Designing a minibinder against a Mastigocoleus immunity protein

The starting design is a helical minibinder of 93 residues, and the modelling cannot say with confidence how it sits on its target, an Immunity protein 30 domain-containing protein from Mastigocoleus. All structures and binding outcomes here are computed rather than measured.

Target sequence: MLTSTKKITTSSQILQIKDYEEERINDVLLILENVVTREESNIKLILDCLYDVGMANLIDRKFNHGTLKGSLKIIAKISKPACKEIAWRWLRKKIPPLITNLLHEEVCFKDN

Starting design: DDDDEEEDEEALEEAEEAIEELLEDSSPKNRKKAMKRIKKFLKKAKEKKSEFILHLAAVLAPVLAEVAKKNGDEEILNELSEVFEEIIEFHNQ

In silico complex, binder last:
Amino acid sequence: MLTSTKKITTSSQILQIKDYEEERINDVLLILENVVTREESNIKLILDCLYDVGMANLIDRKFNHGTLKGSLKIIAKISKPACKEIAWRWLRKKIPPLITNLLHEEVCFKDN
Amino acid sequence: DDDDEEEDEEALEEAEEAIEELLEDSSPKNRKKAMKRIKKFLKKAKEKKSEFILHLAAVLAPVLAEVAKKNGDEEILNELSEVFEEIIEFHNQ
């Protein structure tokens, strides 16, 4: 049984599949970046809701004493517009690669 | 108008970098660096009468407070209570 040609062709096929796979996965990333960016208004509405609920709970649980807690709640209200913008920019940067990598692992059965 | 947006974008990028640096390395040196950055933002907000730059100071200050609390840095926490009052006073103007 001659496996030489198949072995060379298989190695070339693996390299071609990996190049094609990488190109397609990069397309997924670019599309996800566009989807996330397009949804800025909706994501910021979600951040509004999460900030209102989460910040008050976080401050009450982590800062139990003194005037620092009271001032921190006021500061949290003042910071909301900037915190929302920073969170949005962080999510826009982090979410597309995160989802792309997860999908890549799922559809290509990667061991990494 | 347009110049203000460019300055706000630069300040936003600086604030993002400051948060990342502090969260990656919460050493006493970086906590002091973050405090200097907060005071710089507050000074700049007053000079420019910029509500947005004030909001950036208001974001950075709670982040430093959390880091200082986790590290038991009472000196930074005491400085922060003064900074919080200054931010609140300027906001209410």
């Amino acid at each position: 049984m001659l496996t030489s040609t198949k072995k060379i062709t298989t190695s070339s096929q693996i390299l071609q599949i990996k190049d094609y796979e990488e190109e397609r996965i990069n397309d997924v990333l670019l599309i996800l970046e566009n989807v996330v960016t397009r949804e800025e208004s909706n994501i910021k509405l979600i951040l509004d809701c999460l900030y209102d609920v989460g910040m008050a709970n976080l401050i009450d649980r982590k800062f139990n004493h003194g005037t620092l807690k009271g001032s921190l709640k006021i500061i949290a209200k003042i910071s909301k517009p900037a915190c929302k913008e920073i969170a949005w920019r962080w999510l826009r940067k982090k979410i597309p690669p995160l989802i792309t990598n997860l999908l890549h692992e799922e559809v290509c059965f990667k061991d990494n | 108008d347009d110049d203000d947006e460019e300055e706000d974008e630069e300040a936003l990028e600086e604030a993002e970098e400051a948060i990342e640096e502090l969260l990656e390395d919460s050493s006493p040196k970086n906590r002091k660096k973050a405090m200097k950055r907060i005071k710089k933002f507050l000074k700049k907000a007053k000079e420019k009468k910029s509500e947005f730059i004030l909001h950036l100071a208001a974001v950075l200050a709670p982040v430093l407070a959390e880091v200082a609390k986790k590290n038991g840095d009472e000196e930074i926490l005491n400085e922060l209570s003064e900074v919080f009052e200054e931010i609140i006073e300027f906001h209410n103007q």

Each candidate makes one or more swaps in the template, the best design so far. Swaps always refer to the binder.

1. What happens with p.Val59His + p.Lys70Gln? Both positions lie in helix 3, and neither has contacts that can be reliably assigned. Result: The candidate is predicted to bind worse and is set aside. Its placement is also uncertain, so contacts cannot explain the decline.

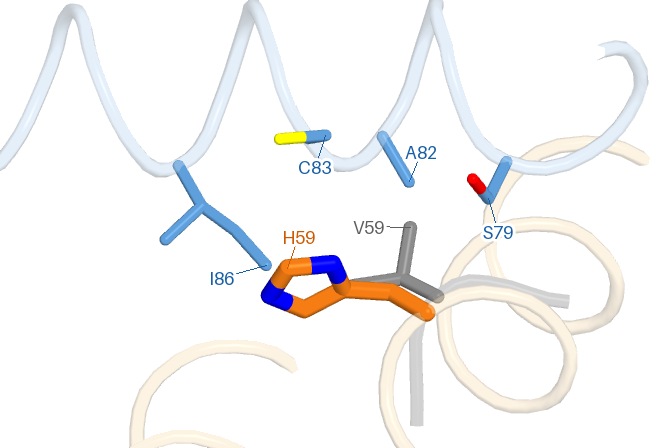
The p.Val59His swap, old side chain gray and new orange, with target Ser79, Ala82, Cys83 and Ile86 in blue. Throughout, dashed lines are the polar contacts of just the one model drawn; the description keeps to bonds found in a majority of the models.

2. How does p.Glu9Tyr + p.Ala58Ile fare? It enlarges side chains in helices 1 and 3 whose partners are still undefined. Result: Predicted binding is weaker, and the template stays. Again no dependable arrangement emerges to suggest why.

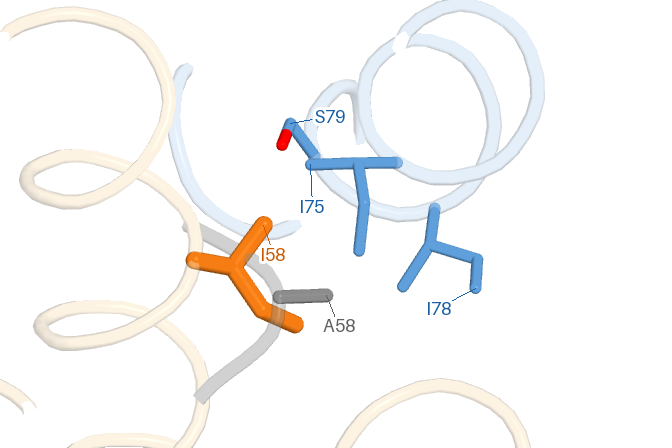
The p.Ala58Ile swap with target Ile75, Ile78 and Ser79.

3. What does p.Phe84Met do? A rigid aromatic ring in helix 4, with no established partner, becomes a flexible hydrophobic chain. Result: This candidate is predicted to bind far better and becomes the template. The binder now has a defined placement, with Met84 against target Leu72 and Ile75. Methionine probably adapts to these branched side chains more easily than a ring does.

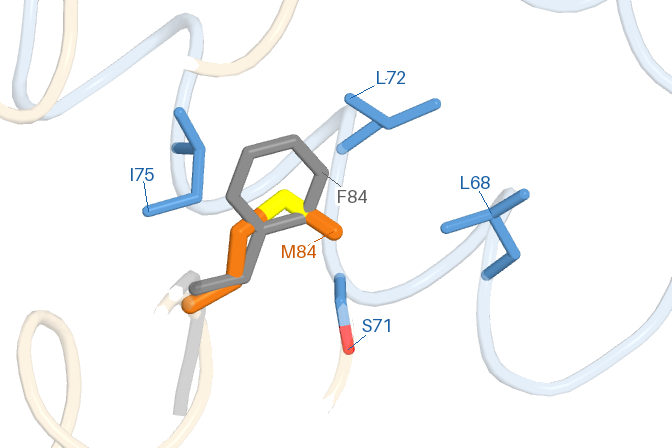
The p.Phe84Met swap with target Leu68, Ser71, Leu72 and Ile75.

4. What does p.Val59His do on its own? In this template, Val59 rests against target Ser79, Ala82 and Cys83. Result: The design is predicted to bind far worse and is dropped. It loses its defined placement, suggesting that the larger, more polar ring is hard to accommodate as this template sits.

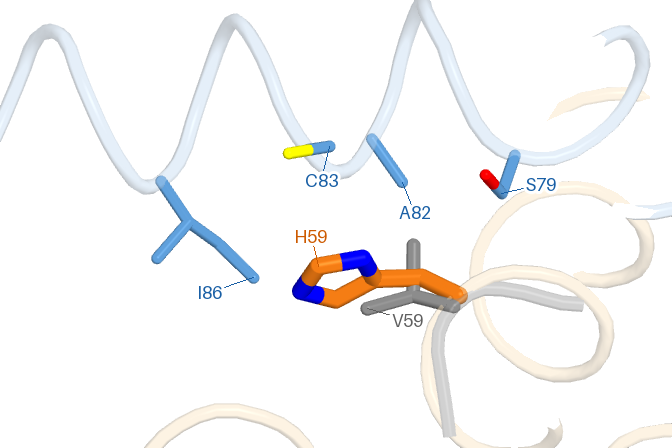
The p.Val59His swap beside target Ser79, Ala82, Cys83 and Ile86.

5. How does p.Ile87Trp compare? Ile87, in helix 4, touches target Ile75. Result: Predicted binding is about the same, so the template stays. Trp87 reaches target Ile78 as well as Ile75, but the binder shifts. Its Glu16 leaves target Ile86 and Arg89 for Trp90, Lys93 and Lys94, and its His55 loses target Ile78. The gains and losses may cancel.

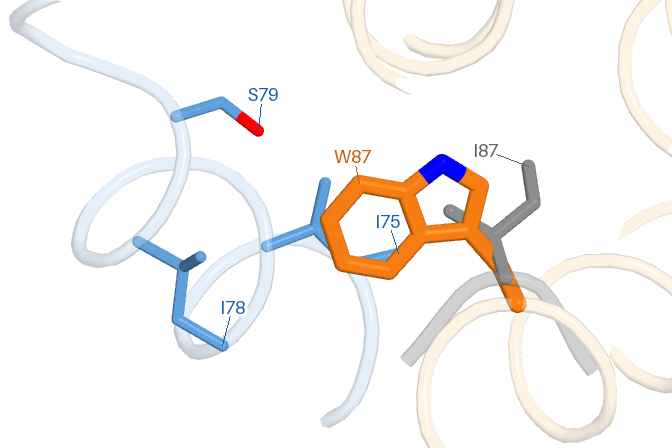
The p.Ile87Trp swap with target Ile75, Ile78 and Ser79, the old binder overlaid on the new placement.

6. What follows from p.Ala58Leu + p.Lys69Arg, both in helix 3? Ala58 nestles against target Ile78 and Ser79. Lys69 contacts target Lys62 and Phe63 and hydrogen-bonds to that lysine's backbone. Result: The candidate is predicted to bind far more weakly and is discarded. It can no longer be placed reliably. Leucine may crowd a space suited to alanine, though the arginine could also be responsible.

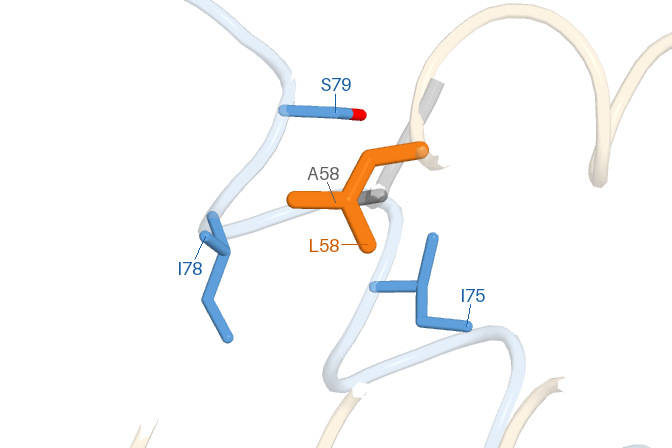
The p.Ala58Leu swap with target Ile75, Ile78 and Ser79.

7. What about p.Ser81Thr + p.His91Gln in helix 4? Ser81 grazes target Leu68, and His91 lies against target Ile78. Result: This pair is predicted to bind worse and is not kept. Thr81 brushes target Thr67 and Leu68, Gln91 retains Ile78, and binder Ala58 gains target Ile75. These contacts do not explain the loss.

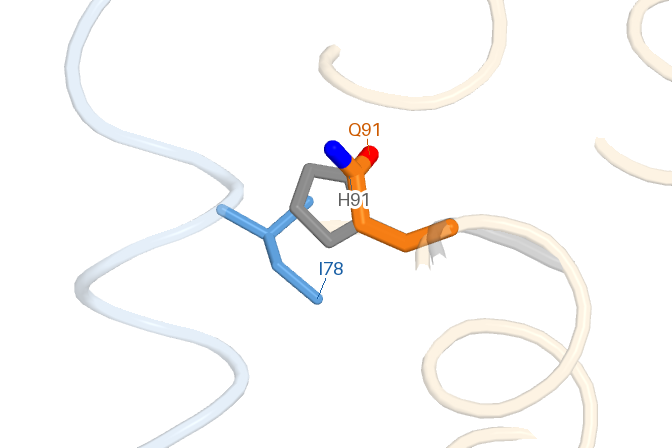
The p.His91Gln swap beside target Ile78.

8. How does p.Glu13Gln + p.Ile19Gln turn out? These helix 1 residues make only glancing contact, Glu13 with target Arg89 and Ile19 with target Ile86. Result: Weaker binding is predicted, and the template stands. Both light contacts persist, and binder Lys70 is no longer close to the like charge of target Lys62. Neither observation explains the decline, though removing an acid near arginine or a hydrophobic group near isoleucine might.

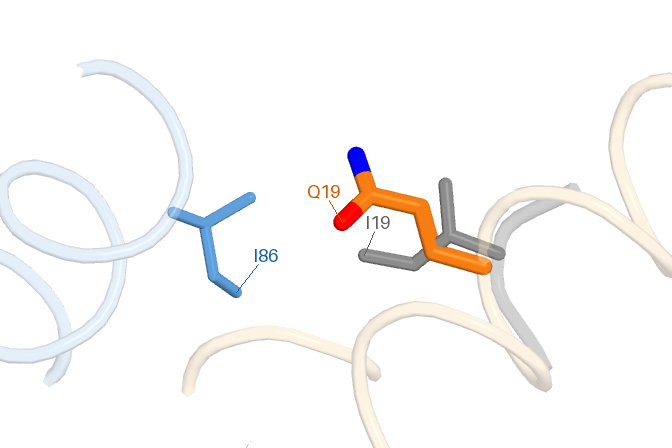
The p.Ile19Gln swap beside target Ile86.

9. What comes of p.Val59His + p.Pro62Lys in helix 3? Val59 meets target Ser79, Ala82 and Cys83, while Pro62 meets target Leu72 and Ile75. Result: The candidate is predicted to bind more tightly, and both swaps enter the template. His59 keeps target Cys83, and binder Lys62 reaches target Tyr51, Met55 and Ala76. Binder Ala58 gains target Ile75, binder Ala65 loses target Leu72, and binder Glu66 trades its salt bridge with target Lys62 for contact with target Leu58. Since histidine alone was harmful, the lysine swap appears decisive, perhaps through longer reach or by freeing the helix from proline's constraint.

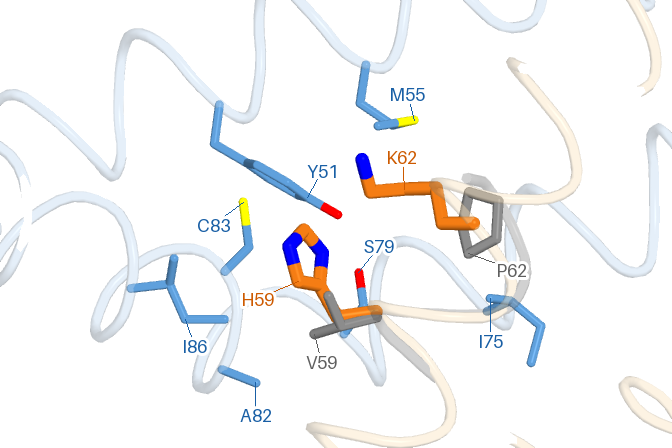
The p.Val59His + p.Pro62Lys swaps with target Tyr51, Met55, Ile75, Ser79, Ala82, Cys83 and Ile86.

10. What is the effect of p.Glu16Val? Glu16, in helix 1, leans on target Ile86 and forms a salt bridge with target Arg89. Result: The design is predicted to bind worse, so glutamate stays. Valine still touches Ile86 but cannot pair with the arginine, which is the likely cost.

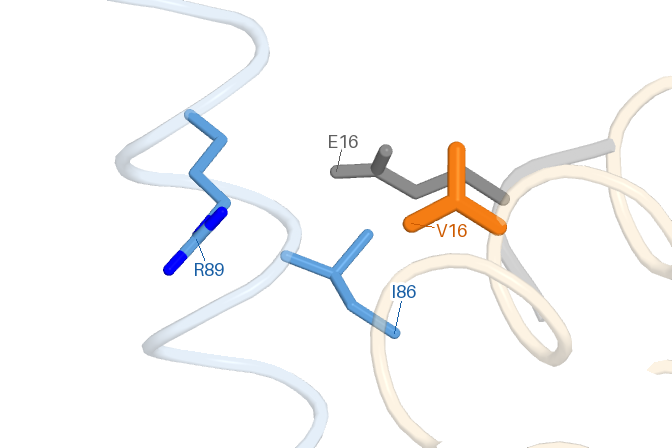
The p.Glu16Val swap with target Ile86 and Arg89.

11. How does p.Ile19Leu + p.Leu54Tyr fare? Ile19 only skims target Ile86, and Leu54, in helix 3, just reaches target Ile78. Result: Binding is predicted to weaken, and neither swap is retained. Leu19 settles against Ile86 and binder Ile87 gains target Ile78, but Tyr54 finds no lasting partner and binder Ala58 loses target Ile75. Those losses may outweigh the gains, though neither swap can be singled out.

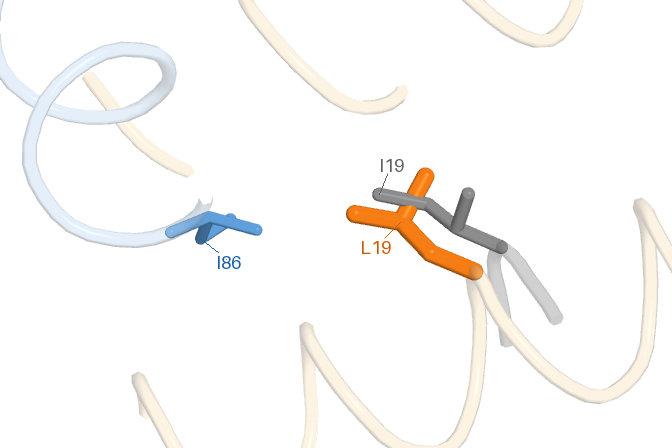
The p.Ile19Leu swap beside target Ile86.

12. What happens with p.His59Asn + p.Lys62Pro? His59 touches target Cys83, and binder Lys62 lies along target Tyr51, Met55 and Ala76. Result: This candidate is predicted to bind far worse and is set aside. Asn59 keeps Cys83, while Pro62 returns to target Leu72 and Ile75. Some earlier contacts reappear, including the salt bridge from binder Glu66, but Glu66 loses target Leu58 and binder Leu56 loses target Ala82. The lysine's reach is probably missed, although asparagine may contribute.

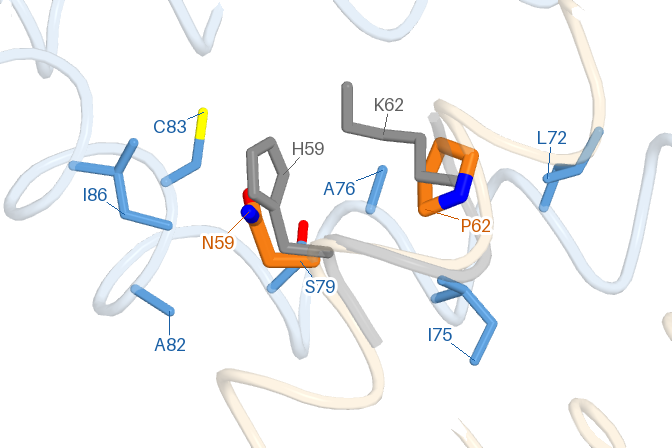
The p.His59Asn + p.Lys62Pro swaps with target Leu72, Ile75, Ala76, Ser79, Ala82, Cys83 and Ile86.

13. Where does p.Leu12Ile + p.Glu13Ser lead? In helix 1, Leu12 contacts target Ile86 and Arg89, and Glu13 brushes the same arginine. Result: Predicted binding is essentially unchanged, and the template remains. Ile12 keeps only Arg89, to which Ser13 now hydrogen-bonds. The new bond may offset the lost packing.

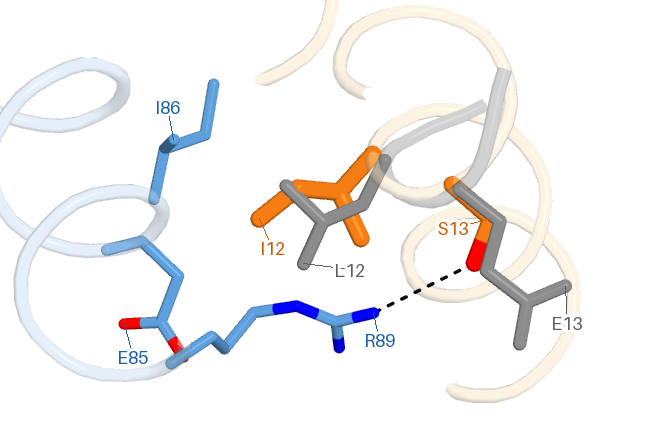
The p.Leu12Ile + p.Glu13Ser swaps with target Glu85, Ile86 and Arg89.

14. What about p.Lys29Glu + p.His91Gln? Lys29, in helix 2, has no consistent target partner, while His91 rests on target Ile78. Result: The pair is predicted to bind more weakly and is dropped. Glu29 likewise finds no partner, Gln91 keeps Ile78, and binder Lys62 loses target Ala76. Both candidates carrying Gln91 decline, hinting that histidine suits this spot better, but that swap is not tested alone.

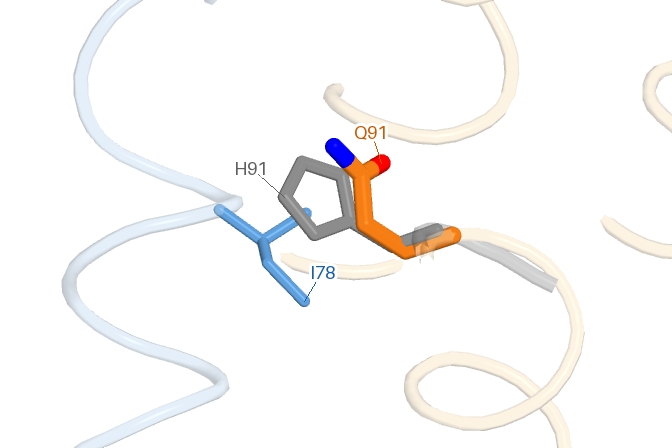
The p.His91Gln swap with target Ile78.

15. What does p.His55Gln + p.Glu66Phe do in helix 3? His55 contacts target Ile78, Pro81 and Ala82, and Glu66 touches target Leu58. Result: The candidate is predicted to bind better and becomes the template. Gln55 keeps Ile78 and Pro81, while Phe66 spreads across target Met55, Leu58, Ile59, Lys62 and Phe63. Binder Lys62 switches from packing to hydrogen bonding with target Tyr51, and binder Leu12 and Ile19 settle against target Glu85 and Ile86, respectively. Covering a largely hydrophobic patch with an aromatic ring is a plausible reason, though the swaps are not separated.

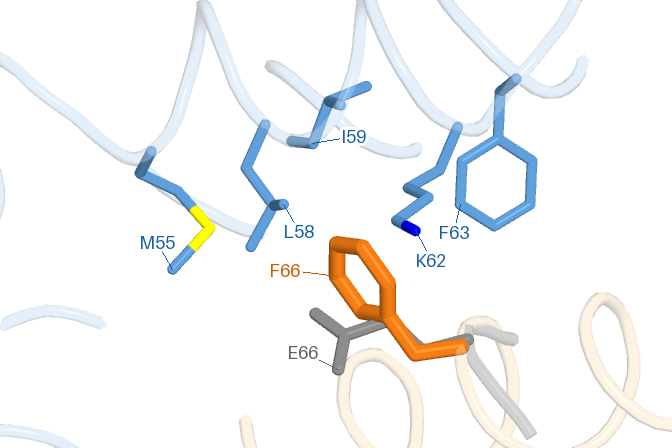
The p.Glu66Phe swap with target Met55, Leu58, Ile59, Lys62 and Phe63.

16. How does p.His59Phe compare? His59 sits against target Cys83, and the swap makes its ring larger and nonpolar. Result: Weaker binding is predicted, so histidine stays. Phe59 touches target Cys83 and Ile86, and binder Glu16 gains a salt bridge to target Lys93. However, binder Ile19 loses Ile86, and binder Lys62 loses a hydrogen bond to target Ser79. The bigger ring may gain contact at its neighbors' expense.

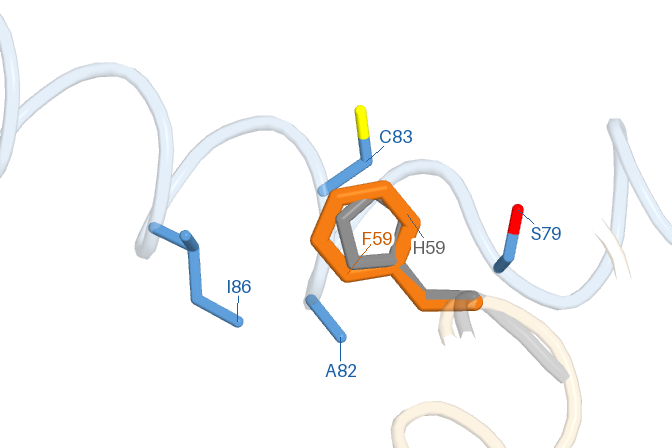
The p.His59Phe swap with target Ser79, Ala82, Cys83 and Ile86.

17. What follows from p.Glu9Gln + p.Ser81Glu? Glu9 forms a salt bridge with target Arg89, and Ser81 lightly touches target Leu68. Result: The design is predicted to bind about as well as the template, which is retained. Gln9 only grazes Arg89, while Glu81 hydrogen-bonds to target Thr67 and lies against Leu68. A gain at one site may balance a loss at the other.

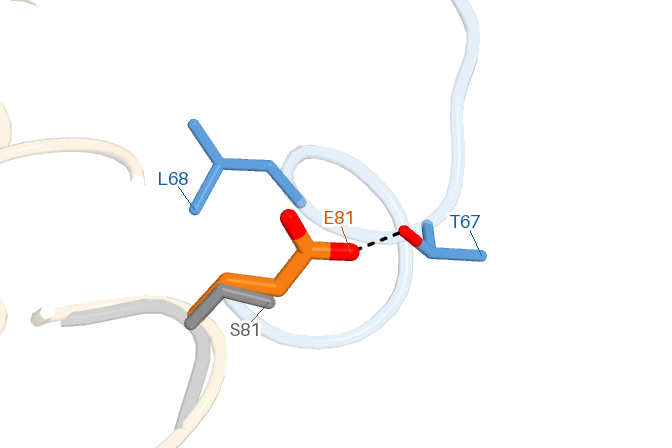
The p.Ser81Glu swap with target Thr67 and Leu68.

The best design is candidate 15, carrying p.His55Gln + p.Val59His + p.Pro62Lys + p.Glu66Phe + p.Phe84Met. It is predicted to bind far better than the start, with a confidently modelled interface.

Final design: DDDDEEEDEEALEEAEEAIEELLEDSSPKNRKKAMKRIKKFLKKAKEKKSEFILQLAAHLAKVLAFVAKKNGDEEILNELSEVMEEIIEFHNQ

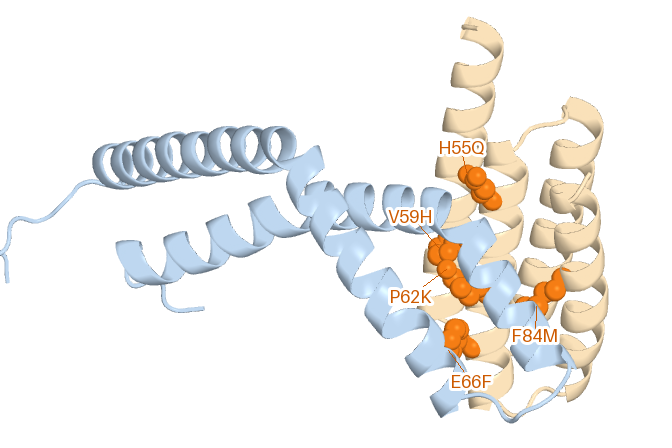
The final complex, target pale blue and binder pale orange, with side chains that differ from the start as orange spheres.

The predictions favor a binder whose helices 3 and 4 cover the target's largely hydrophobic helical surface. The clearest preference is flexible methionine over phenylalanine at binder position 84, against target Leu72 and Ile75, with binder Ile87, Ile88 and His91 extending that face. In helix 3, they favor a long lysine at 62, hydrogen-bonding to target Tyr51 and Ser79, and histidine at 59 only alongside that lysine. Paired swaps also support an aromatic ring at 66 for the patch around target Leu58 and Phe63, accompanied by glutamine at 55, and a small alanine at 58. In helix 1, an acid at 16 is favored for pairing with target Arg89.

The predictions argue against removing that acid or putting phenylalanine at 59 and, less directly, against proline at 62, bulk at 58 and glutamine at 91. Extra contacts alone are a poor guide, because a larger side chain can gain partners while its neighbors lose theirs.